# Redesigning a minibinder against GreAB

The target is transcription elongation factor GreAB from Pseudomonadota, possibly a single domain of it.

Target sequence: MSRAFTKESTDDLVAGELPERPVPVHPNYVTPRGLEQLQARAKALQGEHEKLLAQAEEDSAAKQKLREIERDQRYLKAQLERAESVDPAGQPRDEVHFGAAVTMRGEDGKAHRFAIVGDDEADVAAGRISWASPLAKAMMGARVGDSVKWHRPAGDAEVEIVEIAYPRKS

Starting minibinder: QTEEEAYKEFKEAFKNPKDLKELFDKMRKLFDSDEEFELFFALLLDELKEKYEDFDEEFAEKLAKSMEKYLKNR

Predicted structure:
Amino acid sequence: MSRAFTKESTDDLVAGELPERPVPVHPNYVTPRGLEQLQARAKALQGEHEKLLAQAEEDSAAKQKLREIERDQRYLKAQLERAESVDPAGQPRDEVHFGAAVTMRGEDGKAHRFAIVGDDEADVAAGRISWASPLAKAMMGARVGDSVKWHRPAGDAEVEIVEIAYPRKS
Amino acid sequence: QTEEEAYKEFKEAFKNPKDLKELFDKMRKLFDSDEEFELFFALLLDELKEKYEDFDEEFAEKLAKSMEKYLKNR
């Protein structure tokens, strides 16, 4: 298939270069809260999309924002269609699985706590990591007292599991 | 700082070693120790690799090695 046209105007150069949001090939496990958040975001984007459609014919900034929203809508639709809700309260409590809050200790002797969550719930600054991340994979199935090897781009690091907790049902 | 802002900052700063050092200096101030900074940085690289196609394993490895050198030499 040949590309007959790749550019409409100078204002569209930025929009035409937006990276597509890749959909992971691994399962889309989500917490019940994470599912609610995905659904709320999809609803919010639908509202933003409808509002901007009325503006886009005459406003290049609105056209660019609309393309961003449509990209995000495609991503969210795919993630919602493949979402598998996993309730952390039902997990085996003596092992690290999806939904665990894990306290680990690095070589500095300091404890660090991370919740293992779905891809779209991950936020490193908030202490949430994806179940598919290298650190989460390294800890998966481990018990308190185990040491695991975290494979990082700069080299392997050893971490010790100090505590495993799961939230209770509310 | 959003992950999109972090992505853009790393892509731009990597073009110039002085800019990269300044970015690492700025980020390092947010943490009590080199190890805490290193932990956060490793996790952030993994997240960015997941989200951005042109933030691939090779680029993440180059950034990680630059950070290692930064901590060793400052």

All structures and all effects of sequence changes described here are predicted, not measured.

## Step 1: E47D

In the starting design, our reference, binder Glu47 rests against target Val124. What does the replacement E47D do?

Computed binding holds level, so the reference stays. Asp47 still reaches Val124, suggesting that this contact tolerates a shorter side chain.

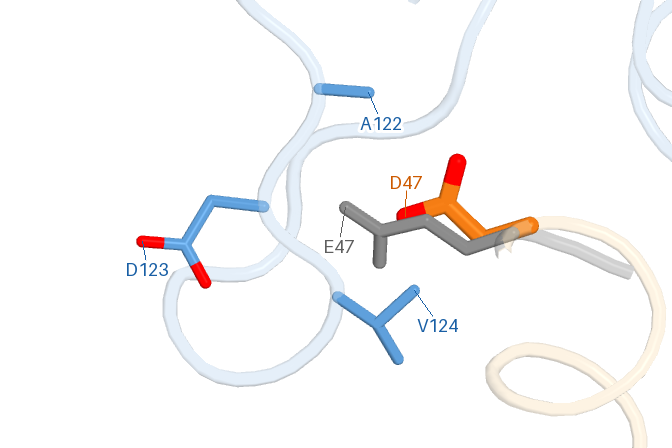
E47D near target Ala122, Asp123 and Val124, with the old side chain gray, the new one orange and the target blue. The close-ups each come from a single predicted structure, whose polar contacts are dashed; the text follows the consensus of the predictions, so the two can differ.

## Step 2: L43W

Binder Leu43 nestles among target Phe114, Val124, Leu135 and Trp150. How does tryptophan fare here?

Computed binding goes down sharply, and L43W is discarded. The binder cannot be placed reliably, perhaps because the indole ring is too large for this hydrophobic pocket.

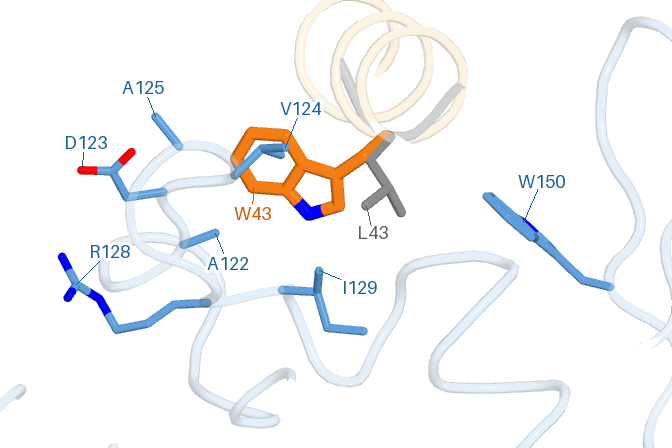
L43W overlaid on the earlier pose, near target Val124, Ile129 and Trp150.

## Step 3: E35N and A60V

Binder Glu35 lies against target Asp108, while binder Ala60 grazes target Pro153. What follows from replacing both?

The pair sends computed binding down and is dropped. With no dependable pose, neither replacement can be singled out.

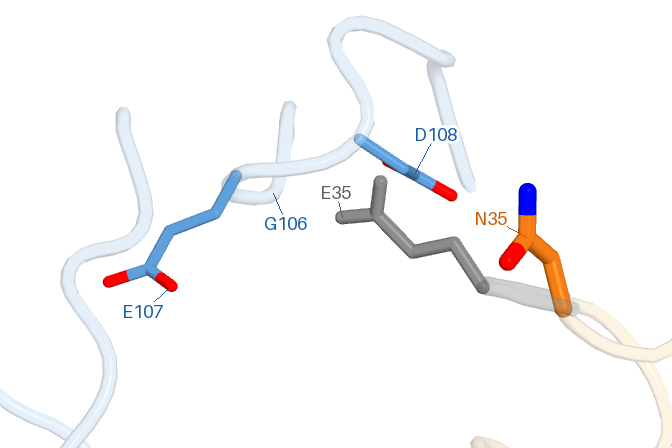
E35N beside target Gly106, Glu107 and Asp108.

## Step 4: L43M and A60V

Binder Leu43 occupies the target's hydrophobic pocket, and binder Ala60 skims target Pro153. What do methionine and valine do in their places?

Computed binding goes down steeply, leaving the reference unchanged. The pose is uncertain. Flexible methionine may fit the pocket less well than branched leucine, though A60V could contribute.

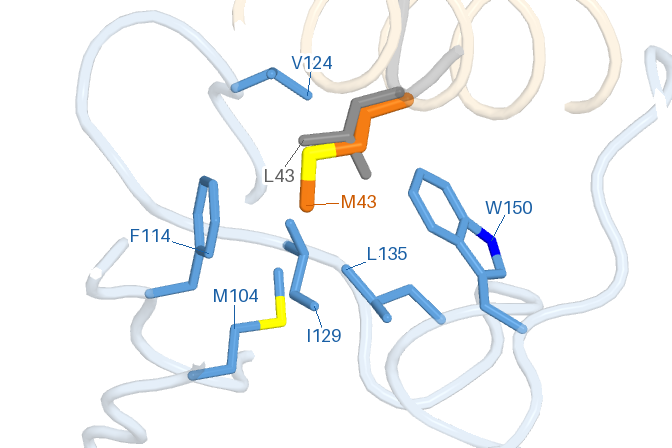
L43M among target Phe114, Val124, Leu135 and Trp150.

## Step 5: L43F and L44M

Next to the pocket-filling Leu43, binder Leu44 just brushes target Val124. How does this double replacement perform?

Down goes computed binding, by a wide margin, and neither is kept. No trustworthy pose emerges. A rigid ring may be the wrong shape for the pocket, but L44M's share is unknown.

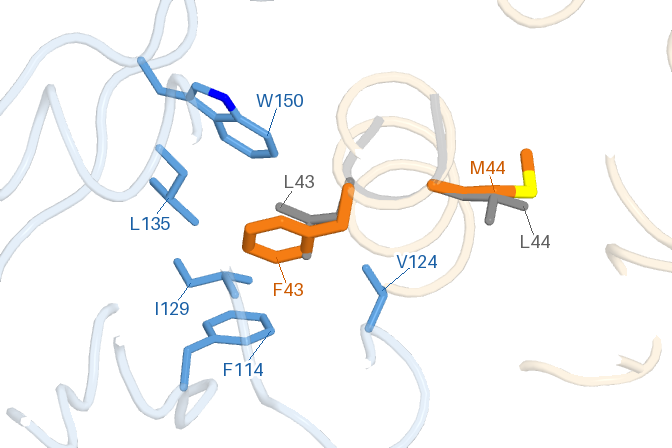
L43F and L44M overlaid on the earlier pose, near target Phe114, Val124 and Trp150.

## Step 6: E38D and A42N

Binder Glu38 has no stable partner, and binder Ala42 touches target Trp150. What happens with aspartate and asparagine?

Computed binding goes up, making this the new reference. Asp38 forms a salt bridge with target Arg152. Asn42 contacts target Trp150, Arg152 and Pro153 and hydrogen-bonds to the Ala154 backbone. Together they seem to anchor this loop, whose exposed backbone suits an amide partner.

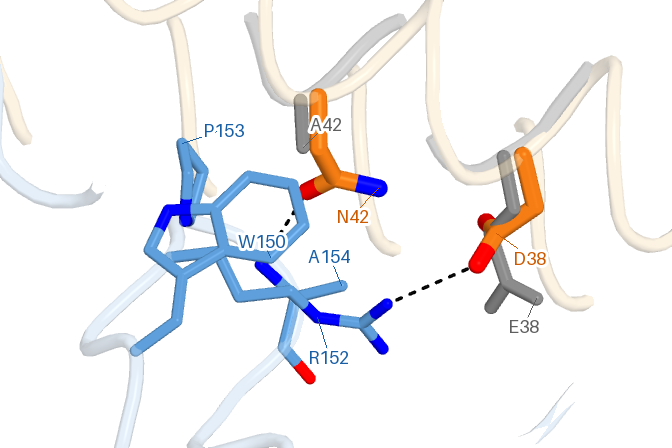
E38D and A42N beside target Trp150, Arg152, Pro153 and Ala154.

## Step 7: K49R and K51Y

Binder Lys49 hardly reaches target Pro153, and binder Lys51 sits near the similarly charged target Arg21. What is the effect of replacing both?

With these, computed binding goes down, so the reference stands. Arg49 leans on target Pro153 and Tyr51 grazes Pro22, while binder Glu36 loses target His112. These contacts do not clearly explain the decline.

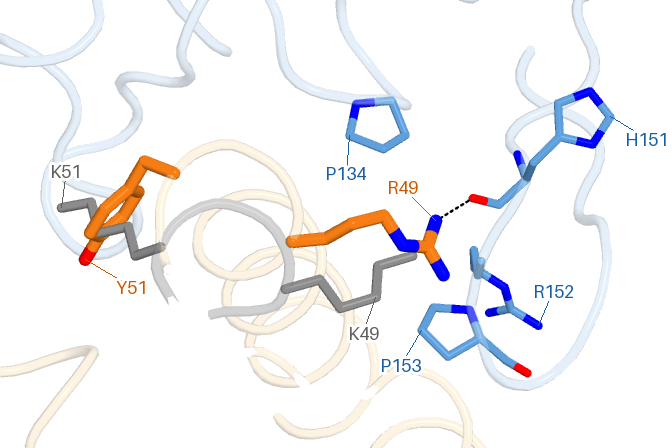
K49R and K51Y near target Pro134, Arg152 and Pro153, with the old binder overlaid on the new pose.

## Step 8: D46W and E47K

Binder Asp46 touches target Pro134 and Pro153, and binder Glu47 touches target Val124. What comes of exchanging these acids?

Computed binding goes down, and both replacements are dropped. Trp46 spreads over target Ser130, Ala132, Ser133 and Pro134, while Lys47 meets Ala122. Binder Phe40 and Asn42 lose target Phe114 and Pro153 respectively, so the added bulk or altered charge may unsettle the helix.

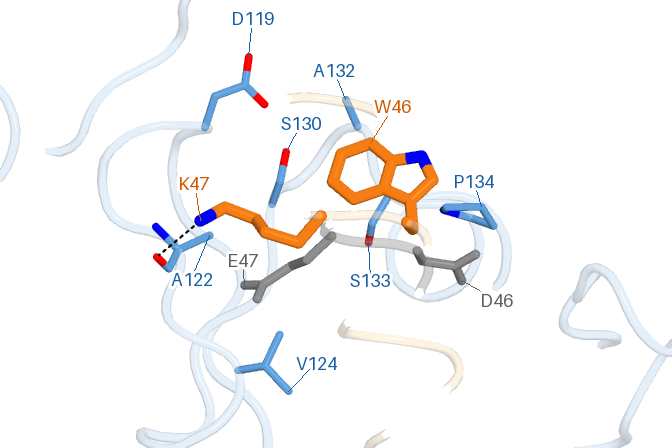
D46W and E47K near target Ala122, Ser130, Ala132, Ser133 and Pro134.

## Step 9: E3D

Glu3, in the binder's first helix, lightly touches target Ala122 and Asp123. Does shortening it matter?

Computed binding goes up, and E3D joins the reference. Asp3 has no lasting target contact. Withdrawing a negative charge from Asp123 might help, but the contacts offer no firm explanation.

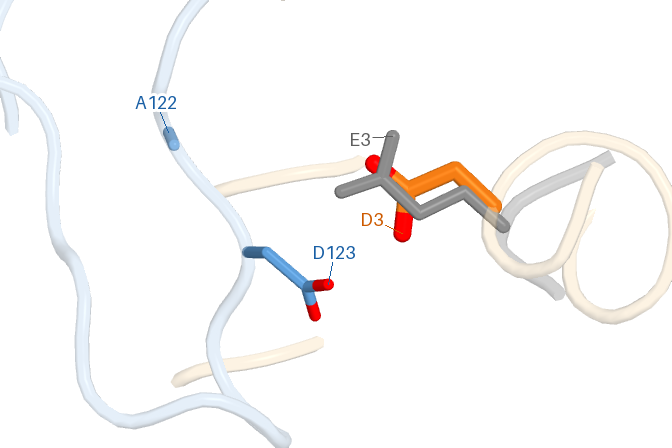
E3D near target Ala122 and Asp123.

## Step 10: E47Q and A64M

Binder Glu47 now contacts target Ala122 and Val124 and hydrogen-bonds to the Asp123 and Val124 backbone. Binder Ala64 sits against target Pro153 and Ala154. How do glutamine and methionine compare?

Computed binding goes down markedly, and the pair is set aside. Gln47 loses the bond to Asp123, and binder positions 60 and 64 both lose Pro153. Methionine may push the fourth helix off this loop, though either replacement could be responsible.

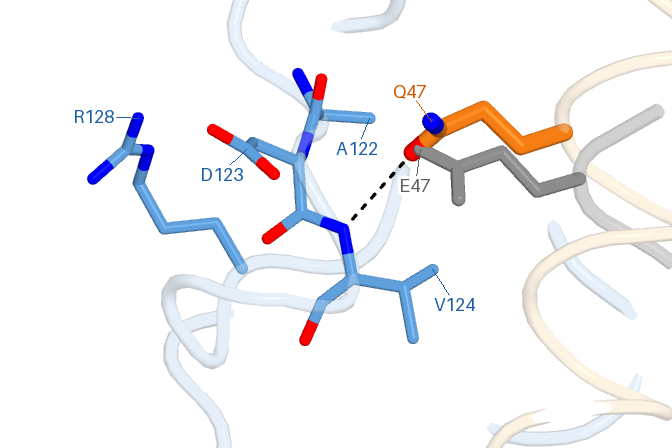
E47Q beside target Ala122, Asp123 and Val124.

## Step 11: E50L

Binder Glu50 lies near target Asp119, another acid. What does leucine do here?

It brings computed binding up and enters the reference. Leu50 settles against target Ala132 and Ser133, probably trading repulsion for useful packing. Elsewhere, binder Glu4 gains a salt bridge with target Arg71, while those to target Lys110 disappear.

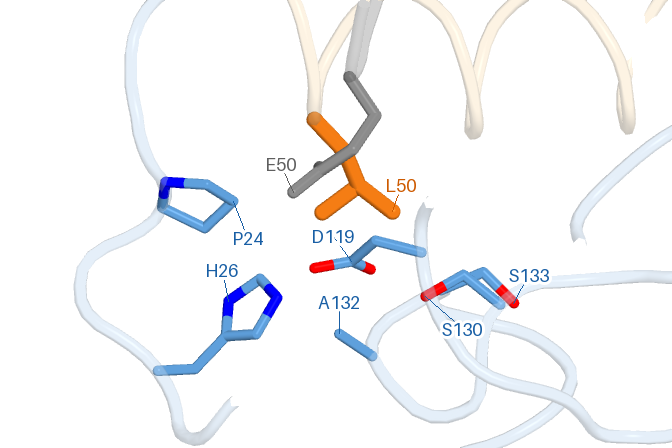
E50L near target Asp119, Ala132 and Ser133.

## Step 12: D46E

Binder Asp46 rests on target Pro134 and hydrogen-bonds to Trp150. What does one extra methylene change?

Computed binding goes down, so Asp46 stays. Glu46 keeps both interactions, but the binder shifts, regaining salt bridges to target Lys110 while losing the Arg71 bridge and contacts with Phe114 and Ala125. The longer side chain may hold its hydrogen bond at the expense of the overall fit.

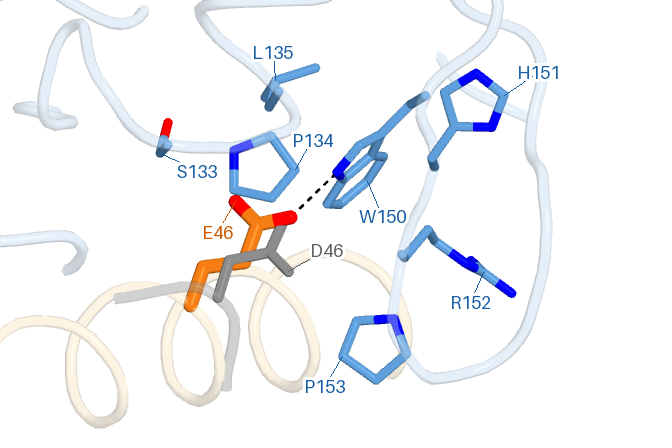
D46E near target Pro134, Leu135 and Trp150.

## Step 13: D38E

Binder Asp38 pairs with target Arg152. What if it reverts to glutamate?

Computed binding barely moves, and the reference retains Asp38. Glu38 makes the same salt bridge, so either acid appears to serve. This hints that Asn42 mattered more in step 6.

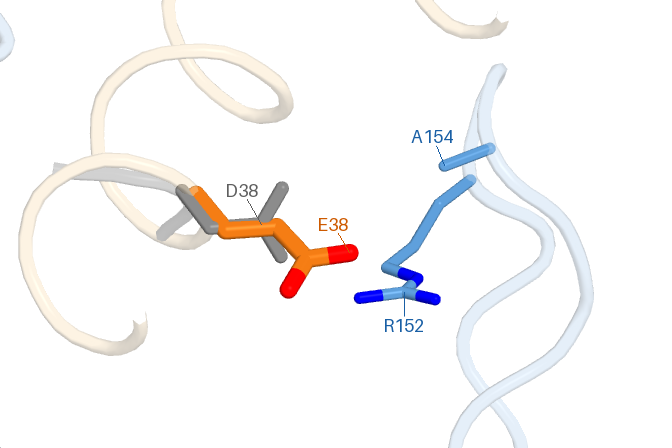
D38E near target Arg152 and Ala154.

## Step 14: L43A and D46E

Binder Leu43 contacts all four pocket residues, while Asp46 engages target Pro134 and Trp150. How do these two replacements behave together?

The result is a large move down in computed binding, and neither is adopted. Glu46 adds a hydrogen bond to the target's Leu135 backbone, but Ala43 reaches only Trp150. D46E alone costs less, so the emptied pocket probably adds to the loss.

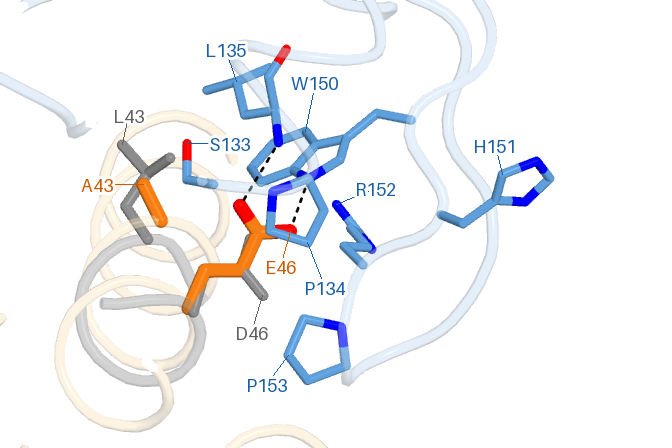
L43A and D46E near target Pro134, Leu135, Trp150 and Pro153.

## Step 15: T2S and F40Y

Binder Thr2 has no regular target contact, and binder Phe40 covers target Val124 and Ala125. What do serine and tyrosine bring?

Computed binding is essentially unchanged, as is the reference. Ser2 remains unengaged, and Tyr40 contacts target Phe114 and Val124. Either aromatic ring seems to suit this spot.

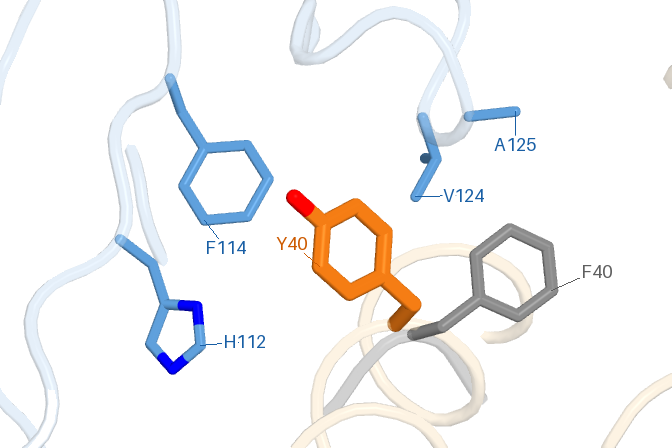
F40Y near target His112, Phe114, Val124 and Ala125.

## Step 16: L39S

Binder Leu39 lies across target His112, Phe114 and Trp150. What is the outcome with serine?

Computed binding goes far down, and Leu39 stays. Ser39 only skims Trp150. A small polar side chain presumably leaves these rings without their hydrophobic partner.

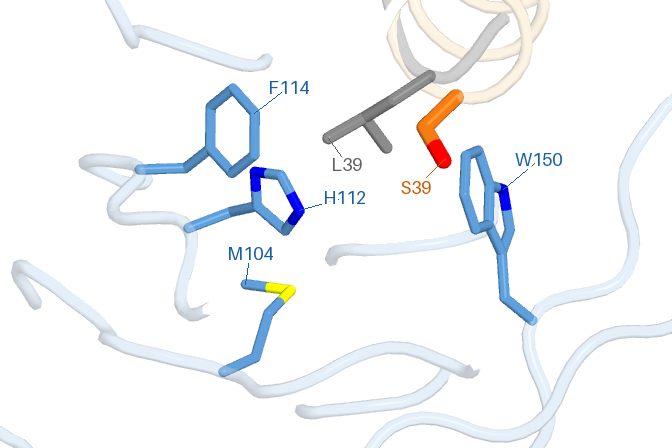
L39S near target Met104, His112, Phe114 and Trp150.

## Step 17: S33L and E47K

Ser33, in a binder loop, brushes target Lys110, and binder Glu47 now hydrogen-bonds to the target's Ser130 backbone. What do leucine and lysine do?

They take computed binding down heavily and are not kept. No reliable pose is found. Lysine cannot accept a backbone hydrogen bond as glutamate can, which may matter, but S33L could also contribute.

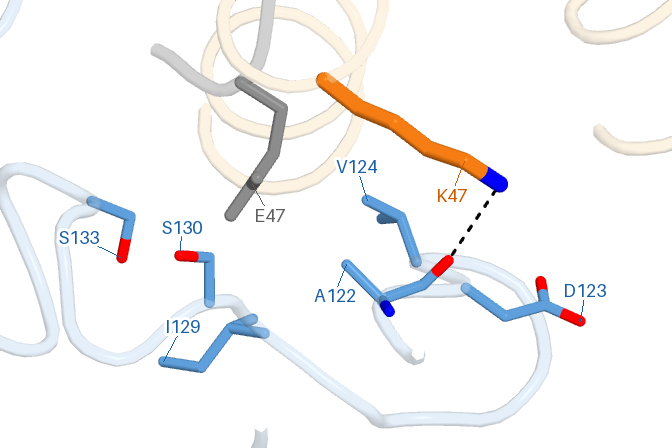
E47K near target Ala122, Asp123, Val124 and Ser130.

## What the predictions favor

The best design is the reference from step 11. It carries E3D, E38D, A42N and E50L, and its computed binding is far above that of the start.

Final sequence: QTDEEAYKEFKEAFKNPKDLKELFDKMRKLFDSDEEFDLFFNLLLDELKLKYEDFDEEFAEKLAKSMEKYLKNR

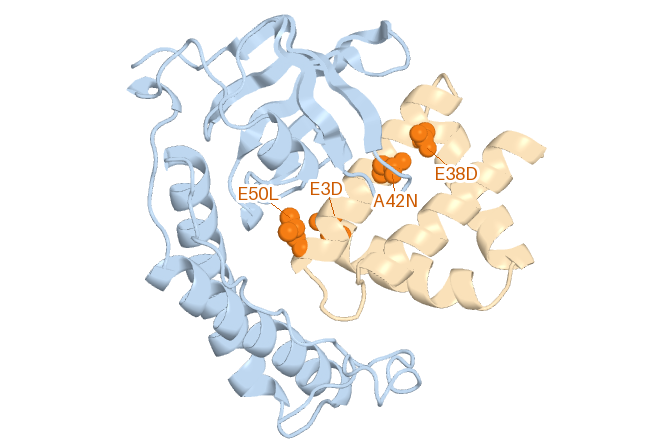
The final complex, with the target pale blue, the binder pale orange and side chains that differ from the start as orange spheres.

The binder's third helix carries most of the modelled interface. The predictions favor leucine at 39 and 43, against the hydrophobic surface around target Phe114 and Trp150, with phenylalanine or tyrosine at 40 over target Val124. Leucine at 50 suits target Ala132 and Ser133.

Around this core, they favor an acid at 38 for target Arg152, asparagine at 42 for the target's Ala154 backbone, and aspartate at 46 for target Trp150. An acid at 47 and alanines at 60 and 64, against target Pro153, also seem worth keeping, although the evidence comes mostly from paired replacements. Aspartate is preferred to glutamate at 3, for unclear reasons.

The predictions argue against a small polar residue at 39, a different size or shape at 43, a longer side chain at 46, and an acid at 50 facing target Asp119.